Reshaping a nanobody against HPr

An arginine stands out from a helix at one edge of a largely hydrophobic patch on HPr, a phosphocarrier protein from Bacillaceae. That patch is the site our nanobody is modelled against. Every structure and outcome here is computed, with no assay behind it.

Target sequence: MIKKQFIVNKETGFARPAILLVSLAHPFASDIFLECRGKRINLKHSPKSIMDIMDLEIKPGTEIYLKAIGADEVQAIEMIKDSLIKNDYVQ

Starting nanobody: QVQLVESGGGLVQPGGSLRLSCAASGSIADFNFMGWYRQAPGKQRELVAHINSYGFTRYADSVKGRFTISRDNAKNTVYLQMNSLKPEDTAVYYCNEVRFTVDPDDGNSLTYYNSWGQGTQVTVSS

Modelled complex:
């Protein structure tokens, strides 16, 4: 398994990041989770996953963690990391 | 409200092919998942294939390698190419769209809609 920490960017709001995370998780075989403030959300249960993320009310500066468990876990985390950075959703 | 217009169902022999289409009406959403579920008599509705606005796909294991989902973003339309059809594929196929709209002035404000088509019969029989 692999786990990576991110800090949420101040200017983005979290609706578009939530949509992106769930979208990117869609094709991977690994289980992929967002963890924030002790809560864990499975990213592969769309649309429920997006709504669960929105219920966390993630704000700029919040620490979030992405966790992947499975055969393609490294690929999943690297793709998510690169996409979050490219879109300025994380620091 | 979004309306889903389905076409392409019918009767086909085992080993044959069909192509389903589903067009979503209305304005283009920031993001959607579109695709197909199916329900055989006496069974629960199950996912067949989905594709999202980023082009990422997911398939049920039972259809991998035989079915291909694709989308035409300009038409807000998805297609399901069903090859090597088996009697076990006989079901009513339902188009589904889940769309998300983010308020342009508030990146924390999200509207969500889940829409279903009326279904189209696919029958695979000798």
């Amino acid at each position: 398994m692999i786990k990576k920490q991110f800090i949420v960017n101040k200017e983005t709001g979290f609706a578009r990041p939530a949509i992106l995370l769930v979208s990117l998780a869609h094709p991977f075989a690994s289980d992929i989770f967002l963890e924030c403030r002790g809560k864990r959300i499975n990213l592969k249960h769309s649309p429920k996953s997006i709504m669960d993320i929105m219920d966390l009310e993630i704000k700029p500066g919040t620490e979030i963690y992405l966790k992947a468990i499975g055969a393609d876990e490294v690929q999943a985390i690297e793709m998510i990391k690169d996409s979050l950075i490219k879109n300025d959703y994380v620091q | 409200q979004v309306q889903l217009v389905e076409s392409g169902g019918g009767l086909v022999q085992p080993g044959g092919s069909l192509r389903l289409s589903c067009a979503a009406s209305g304005s283009i959403a920031d993001f959607n998942f579109m695709g197909w579920y199916r329900q055989a008599p006496g069974k629960q509705r199950e996912l067949v294939a989905h594709i999202n606005s980023y082009g990422f796909t997911r398939y049920a294991d039972s259809v991998k390698g035989r079915f291909t989902i694709s989308r035409d973003n300009a038409k807000n339309t998805v297609y399901l190419q069903m090859n090597s059809l088996k009697p076990e594929d006989t079901a009513v196929y339902y188009c589904n769209e889940v769309r998300f709209t983010v308020d342009p002035d508030d990146g924390n404000s999200l509207t969500y809609y889940n829409s279903w088509g009326q279904g189209t019969q696919v029958t695979v029989s000798s």

Numbering runs sequentially along each chain, without an antibody scheme. Each mutant is built on and compared with the reference, the best design so far. Swaps are always in the binder.

Problem: The binder's Phe33, in CDR1, rests on the target's His26 and Ser46, while Tyr112, in CDR3, lies against the target's Pro47 and Met51. How would you rate F33A+Y112L as a change to binding?

Solution: Very harmful, by the prediction. The mutant has no reliable docked arrangement, so new contacts cannot be read. Removing two aromatic rings probably costs too much packing, though their shares cannot be separated.

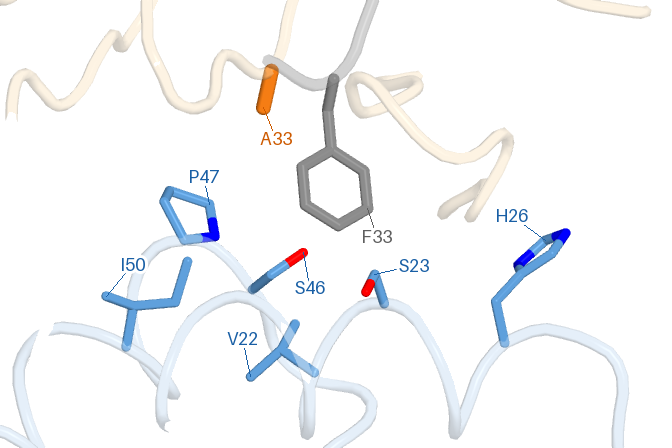
F33A near the target's Val22, His26, Ser46 and Pro47, with the old side chain gray, the new one orange and target residues blue. The close-ups each come from a single predicted structure, whose polar contacts are dashed; only those that persist from model to model count as bonds in the text.

Problem: Val102, in the binder's CDR3, touches the target's Ala15 and Arg16. Does V102D show enhanced predicted affinity?

Solution: No, diminished. The aspartate forms a salt bridge with Arg16 but leaves Ala15. An exposed ion pair competes with water, and here it may not repay the lost nonpolar contact.

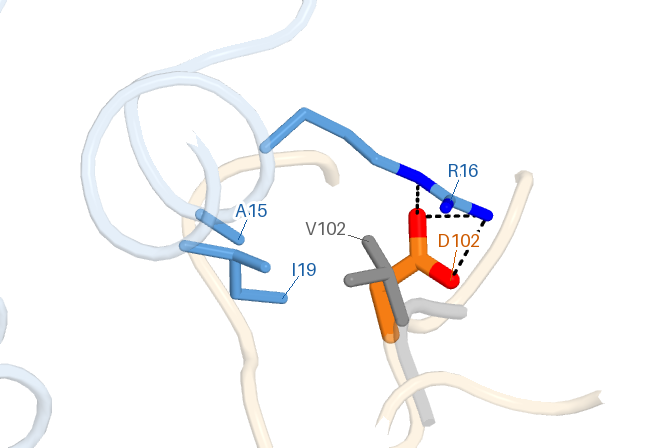
V102D beside the target's Ala15, Arg16 and Ile19.

Problem: The binder's Asn32, in CDR1, and Thr101, in CDR3, have no consistent contact with HPr. Claim: N32R+T101I is a better binder than the reference. Agree or disagree?

Solution: Disagree; it is predicted to be about equal. Neither new side chain settles against the target, which likely explains the indifference.

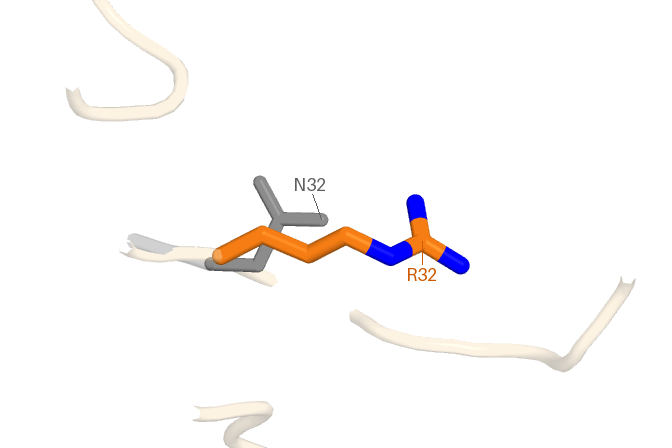
N32R, with no target residue near enough to draw.

Problem: In the binder's CDR3, Phe100 sits against the target's Ile19, Pro47 and Ile50, and Leu110 against its Ala15 and Met54. Would F100Y+L110Y hold the target more firmly?

Solution: No, about as firmly as before in the model. Tyr100 trades Pro47 for a hydrogen bond to the target's Ser46, and Tyr110 adds Ile50. Elsewhere the binder's Phe33, Arg58 and Val98 each lose a contact, so gains and losses may cancel.

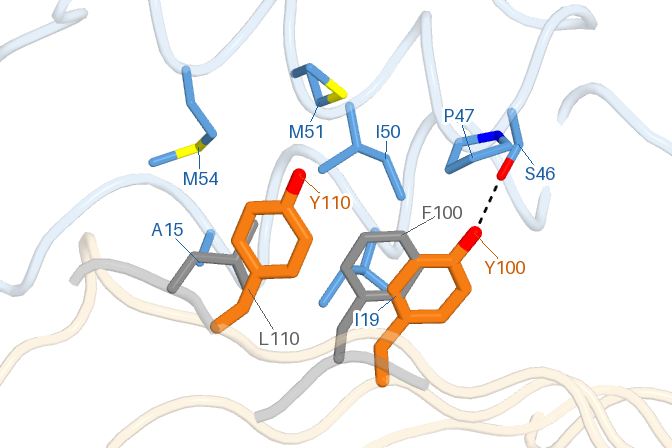
F100Y+L110Y among the target's Ala15, Ile19, Ser46, Pro47, Ile50 and Met54.

Problem: The binder's Phe31, in CDR1, covers the target's Ile19 and Ser23, and Tyr112 meets its Pro47 and Met51. If F31L+Y112F were made, would you expect a stronger or weaker binder?

Solution: Weaker, as computed. Leu31 keeps only Ile19 and Phe112 only Pro47. The binder's Phe33 also slips off His26, and its Asn52 loses a hydrogen bond to the backbone of Ser23. Both trimmed side chains cover less of the target, and either could be responsible.

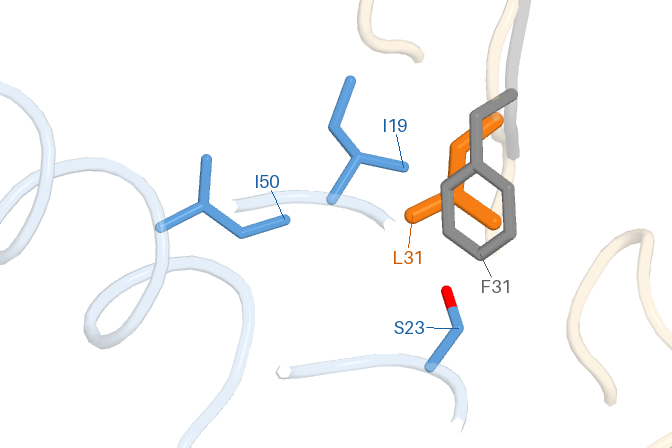
F31L near the target's Ile19, Ser23 and Ile50.

Problem: Phe56, in the binder's CDR2, leans on the target's Leu24, Pro27 and Met79. Would F56L compromise the hold?

Solution: Unlikely; the hold is predicted to tighten. Leucine keeps all three partners, and the binder's Arg58 gains a hydrogen bond to the target's His26. A smaller, more flexible hydrophobe may let CDR2 seat better. This mutant becomes the reference.

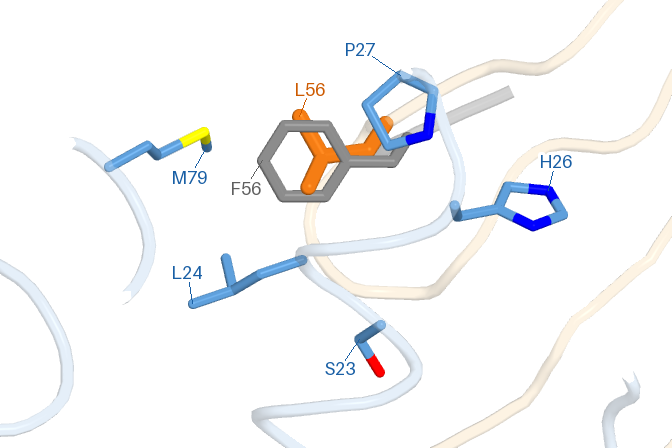
F56L beside the target's Leu24, His26, Pro27 and Met79.

Problem: With Leu56 in place, the binder's Val102 still touches the target's Ala15 and Arg16. How would you rate V102D in this setting?

Solution: Harmful, the model suggests. The salt bridge to Arg16 forms again, and again Ala15 is lost. The binder's Leu110 picks up the target's Ile19 while Phe33 lets go of its Val22. In this background too, the ion pair seems a poor exchange.

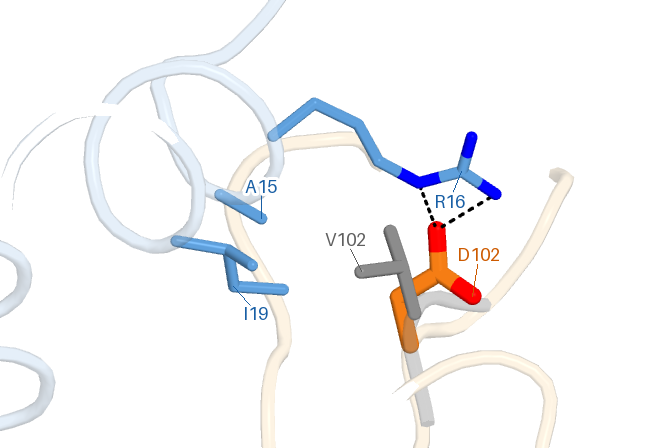
V102D with the target's Ala15, Arg16 and Ile19.

Problem: The binder's Leu110 now nestles among the target's Ala15, Ile50, Met51 and Met54. Does L110I show enhanced predicted affinity?

Solution: No, comparable. Isoleucine exchanges Ile50 for Ile19 and keeps the rest. This greasy surface appears to accept more than one hydrophobic shape.

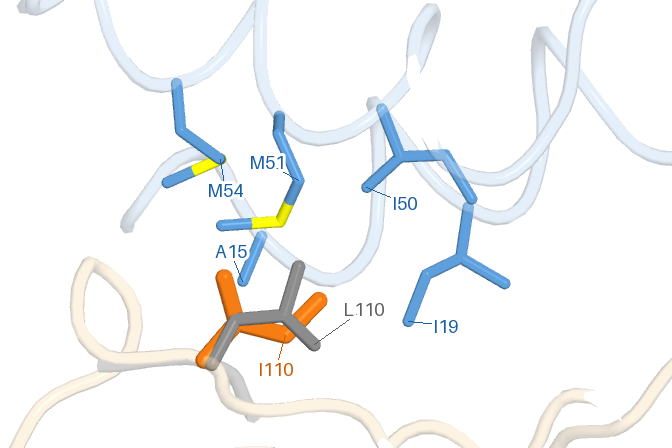
L110I among the target's Ala15, Ile19, Ile50, Met51 and Met54.

Problem: In the binder's CDR3, Val98 touches the target's Pro47, and Thr111 has no lasting partner on HPr. Claim: V98D+T111S binds better than the reference. Agree or disagree?

Solution: Agree, it is predicted to bind better. Asp98 still touches Pro47, Ser111 stays clear of the target, and the binder's Asn52 now also packs against the target's Ser23. These contacts do little to explain the gain, and neither swap can claim it alone. Both join Leu56 in the reference.

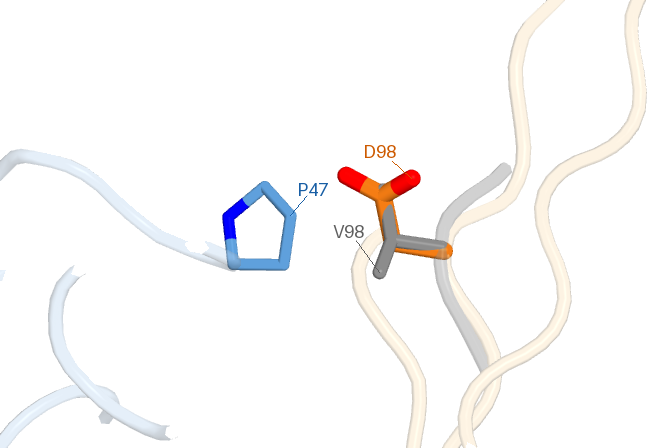
V98D next to the target's Pro47.

Problem: The binder's Phe33 now spans the target's Val22, Ser23, His26 and Ser46, while Tyr54, in CDR2, lies on its Leu20 and Ser23. Would F33N+Y54E grip more firmly?

Solution: No, far less firmly in the prediction. Asn33 only grazes Ser46, Glu54 scarcely reaches its old partners, and the binder's Arg58 loses its hydrogen bonds to His26 and Lys44. Smaller polar groups probably cannot cover this helix face as the two rings do.

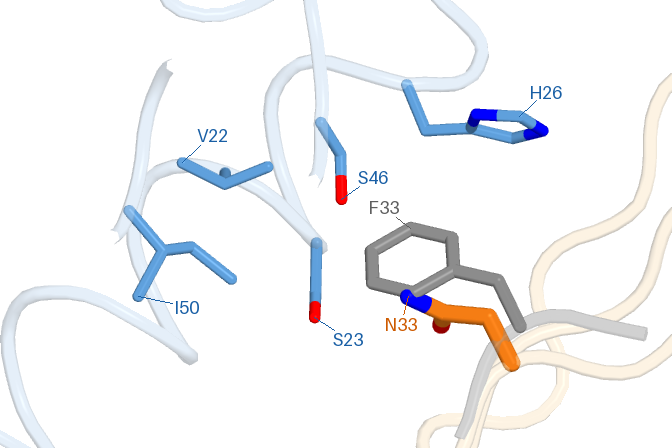
F33N near the target's Val22, Ser23, His26 and Ser46.

Problem: The binder's Phe33 has those same partners, and in this reference Leu110 touches the target's Ala15. Would you expect F33M+L110V to be stronger or weaker?

Solution: Weaker, by the model. Met33 just brushes Ser46, Val110 shifts to the target's Met51, and the binder's Arg58 loses its hydrogen bonds to His26. Hydrophobicity alone may not replace a flat ring at position 33, although the shorter valine could contribute.

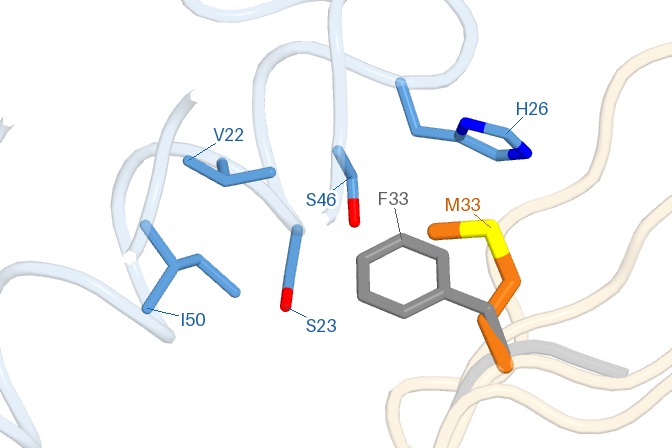
F33M near the target's Val22, Ser23, His26 and Ser46.

Problem: In the binder's CDR2, Asn52 hydrogen-bonds to the backbone of the target's Ser23. Arg58 bonds to the target's His26 and to the backbone of both His26 and Lys44, despite the nearby positive charge of that lysine. Would N52P+R58Q compromise the hold?

Solution: Yes, severely, according to the prediction. Pro52 hardly meets Ser23. Gln58 keeps a bond to His26 and touches Pro27, but the backbone bonds disappear. Proline has no hydrogen bond donor and glutamine has less reach, so the pair likely strips CDR2 of its polar anchors.

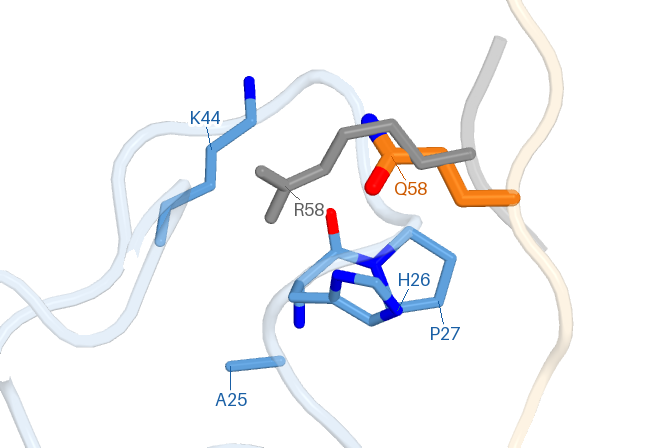
R58Q beside the target's Ala25, His26, Pro27 and Lys44.

Problem: The binder's Phe31 now rests on the target's Ile19 only. How would you rate F31I?

Solution: Harmful, as modelled. Isoleucine still touches Ile19, but the binder's Phe33 loses the target's His26 and picks up its Ile50, while the binder's His50 bonds to His26. Phe33 also left His26 in the mutant carrying F31L, so the ring at 31 may help position it.

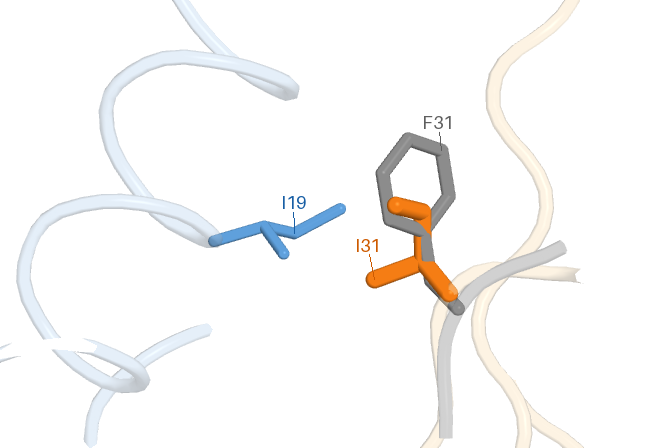
F31I against the target's Ile19.

Problem: The binder's Gly107, in CDR3, pairs backbone to backbone with the target's Phe14 and Ala15, and Phe33 spans its Val22, Ser23, His26 and Ser46. Does F33L+G107P show enhanced predicted affinity?

Solution: No, greatly diminished. Leu33 retains only His26. Pro107 touches the target's Gly13 and keeps the Ala15 bond but loses the one to Phe14, as might follow from proline's rigid backbone and missing amide hydrogen. The binder's Arg58 sheds hydrogen bonds too. Either swap could account for much of the damage.

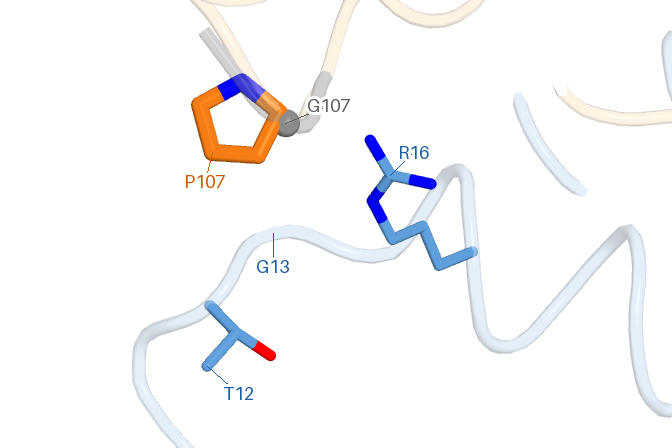
G107P near the target's Thr12, Gly13 and Arg16.

Problem: The binder's Arg58 bonds to the target's His26 and the backbone of Lys44, close to that lysine's like charge. Claim: R58G is a better binder than the reference. Agree or disagree?

Solution: Disagree; it is expected to bind worse. Glycine makes only glancing contact with His26, and a new bond from the binder's His50 to His26 does not rescue it. Arginine's hydrogen bonds and packing apparently outweigh any repulsion.

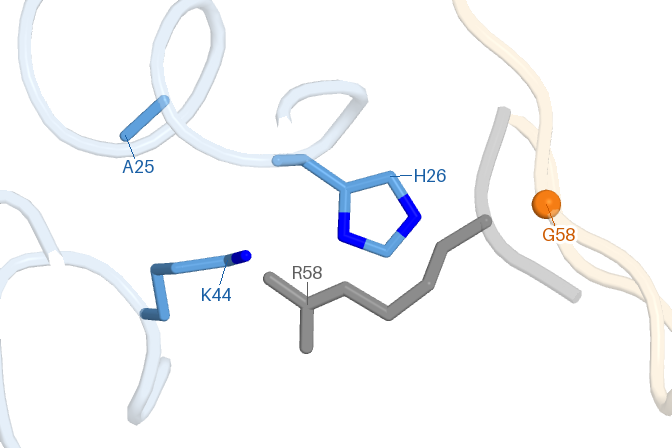
R58G near the target's Ala25, His26 and Lys44.

Problem: The binder's Val102 touches the target's Ala15 and Arg16, while Asn114, also in CDR3, has no regular contact with HPr. Would V102D+N114D hold the target more firmly?

Solution: Yes, more firmly in the model. Asp102 bridges to Arg16 and leaves Ala15, as before, and Asp114 stays off the target. The binder's Phe33, Phe100 and Leu110 gain the target's Pro47, Met51 and Ile19 respectively, though some other contacts fade. Since V102D alone hurt earlier references, the gain may depend on Asp114, on the Asp98 and Ser111 now present, or on their combination. Both swaps are kept.

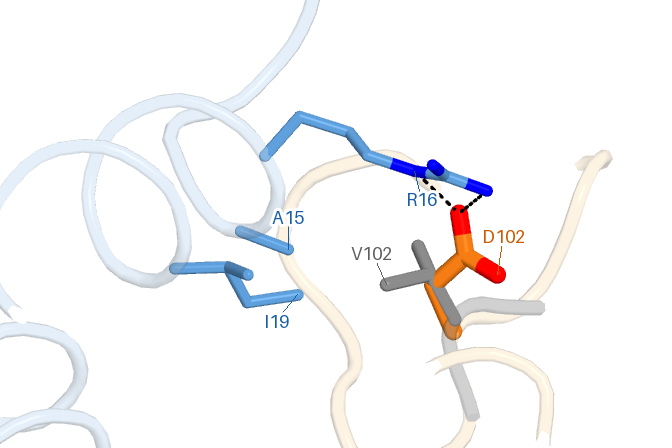
V102D alongside the target's Ala15, Arg16 and Ile19.

That mutant is the overall best. It carries F56L+V98D+V102D+T111S+N114D and is predicted to bind far better than the starting nanobody, with a confidently modelled interface.

Final sequence: QVQLVESGGGLVQPGGSLRLSCAASGSIADFNFMGWYRQAPGKQRELVAHINSYGLTRYADSVKGRFTISRDNAKNTVYLQMNSLKPEDTAVYYCNEDRFTDDPDDGNSLSYYDSWGQGTQVTVSS

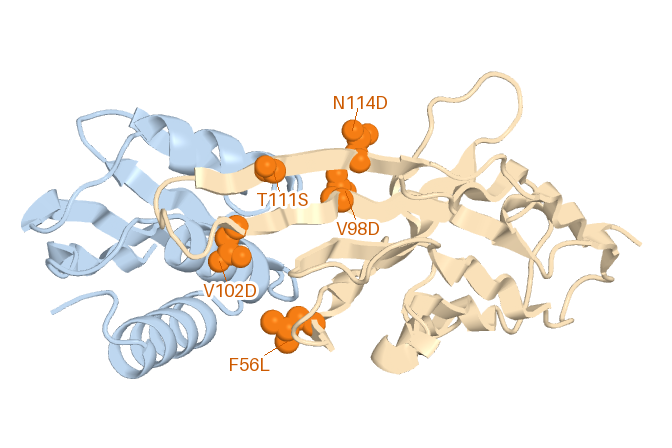
The final complex, with HPr pale blue, the binder pale orange and side chains that differ from the start as orange spheres.

So what does HPr want? Along its helix from Ile19 to His26, the predictions favor aromatic rings at binder positions 31, 33 and 54. The case for Phe31 rests on a single swap, while every mutant lacking Phe33 or Tyr54 fares worse but carries a second change. Against the target's Leu24 and Pro27, leucine is favored over phenylalanine at 56. The target's Pro47, Ile50, Met51 and Met54 suit large hydrophobic or aromatic side chains at 100, 110 and 112, with some freedom of shape at 110.

The predictions also favor keeping the hydrogen bonds to the target's backbone: Asn52 to Ser23, Arg58 to His26 and Lys44, and Gly107 to Phe14 and Ala15. They argue against shortening Arg58 and, from paired swaps, against proline at 52 or 107. An aspartate at 102 facing the target's Arg16 is favored only alongside the other CDR3 swaps, so a new salt bridge should not be taken as a gain in itself.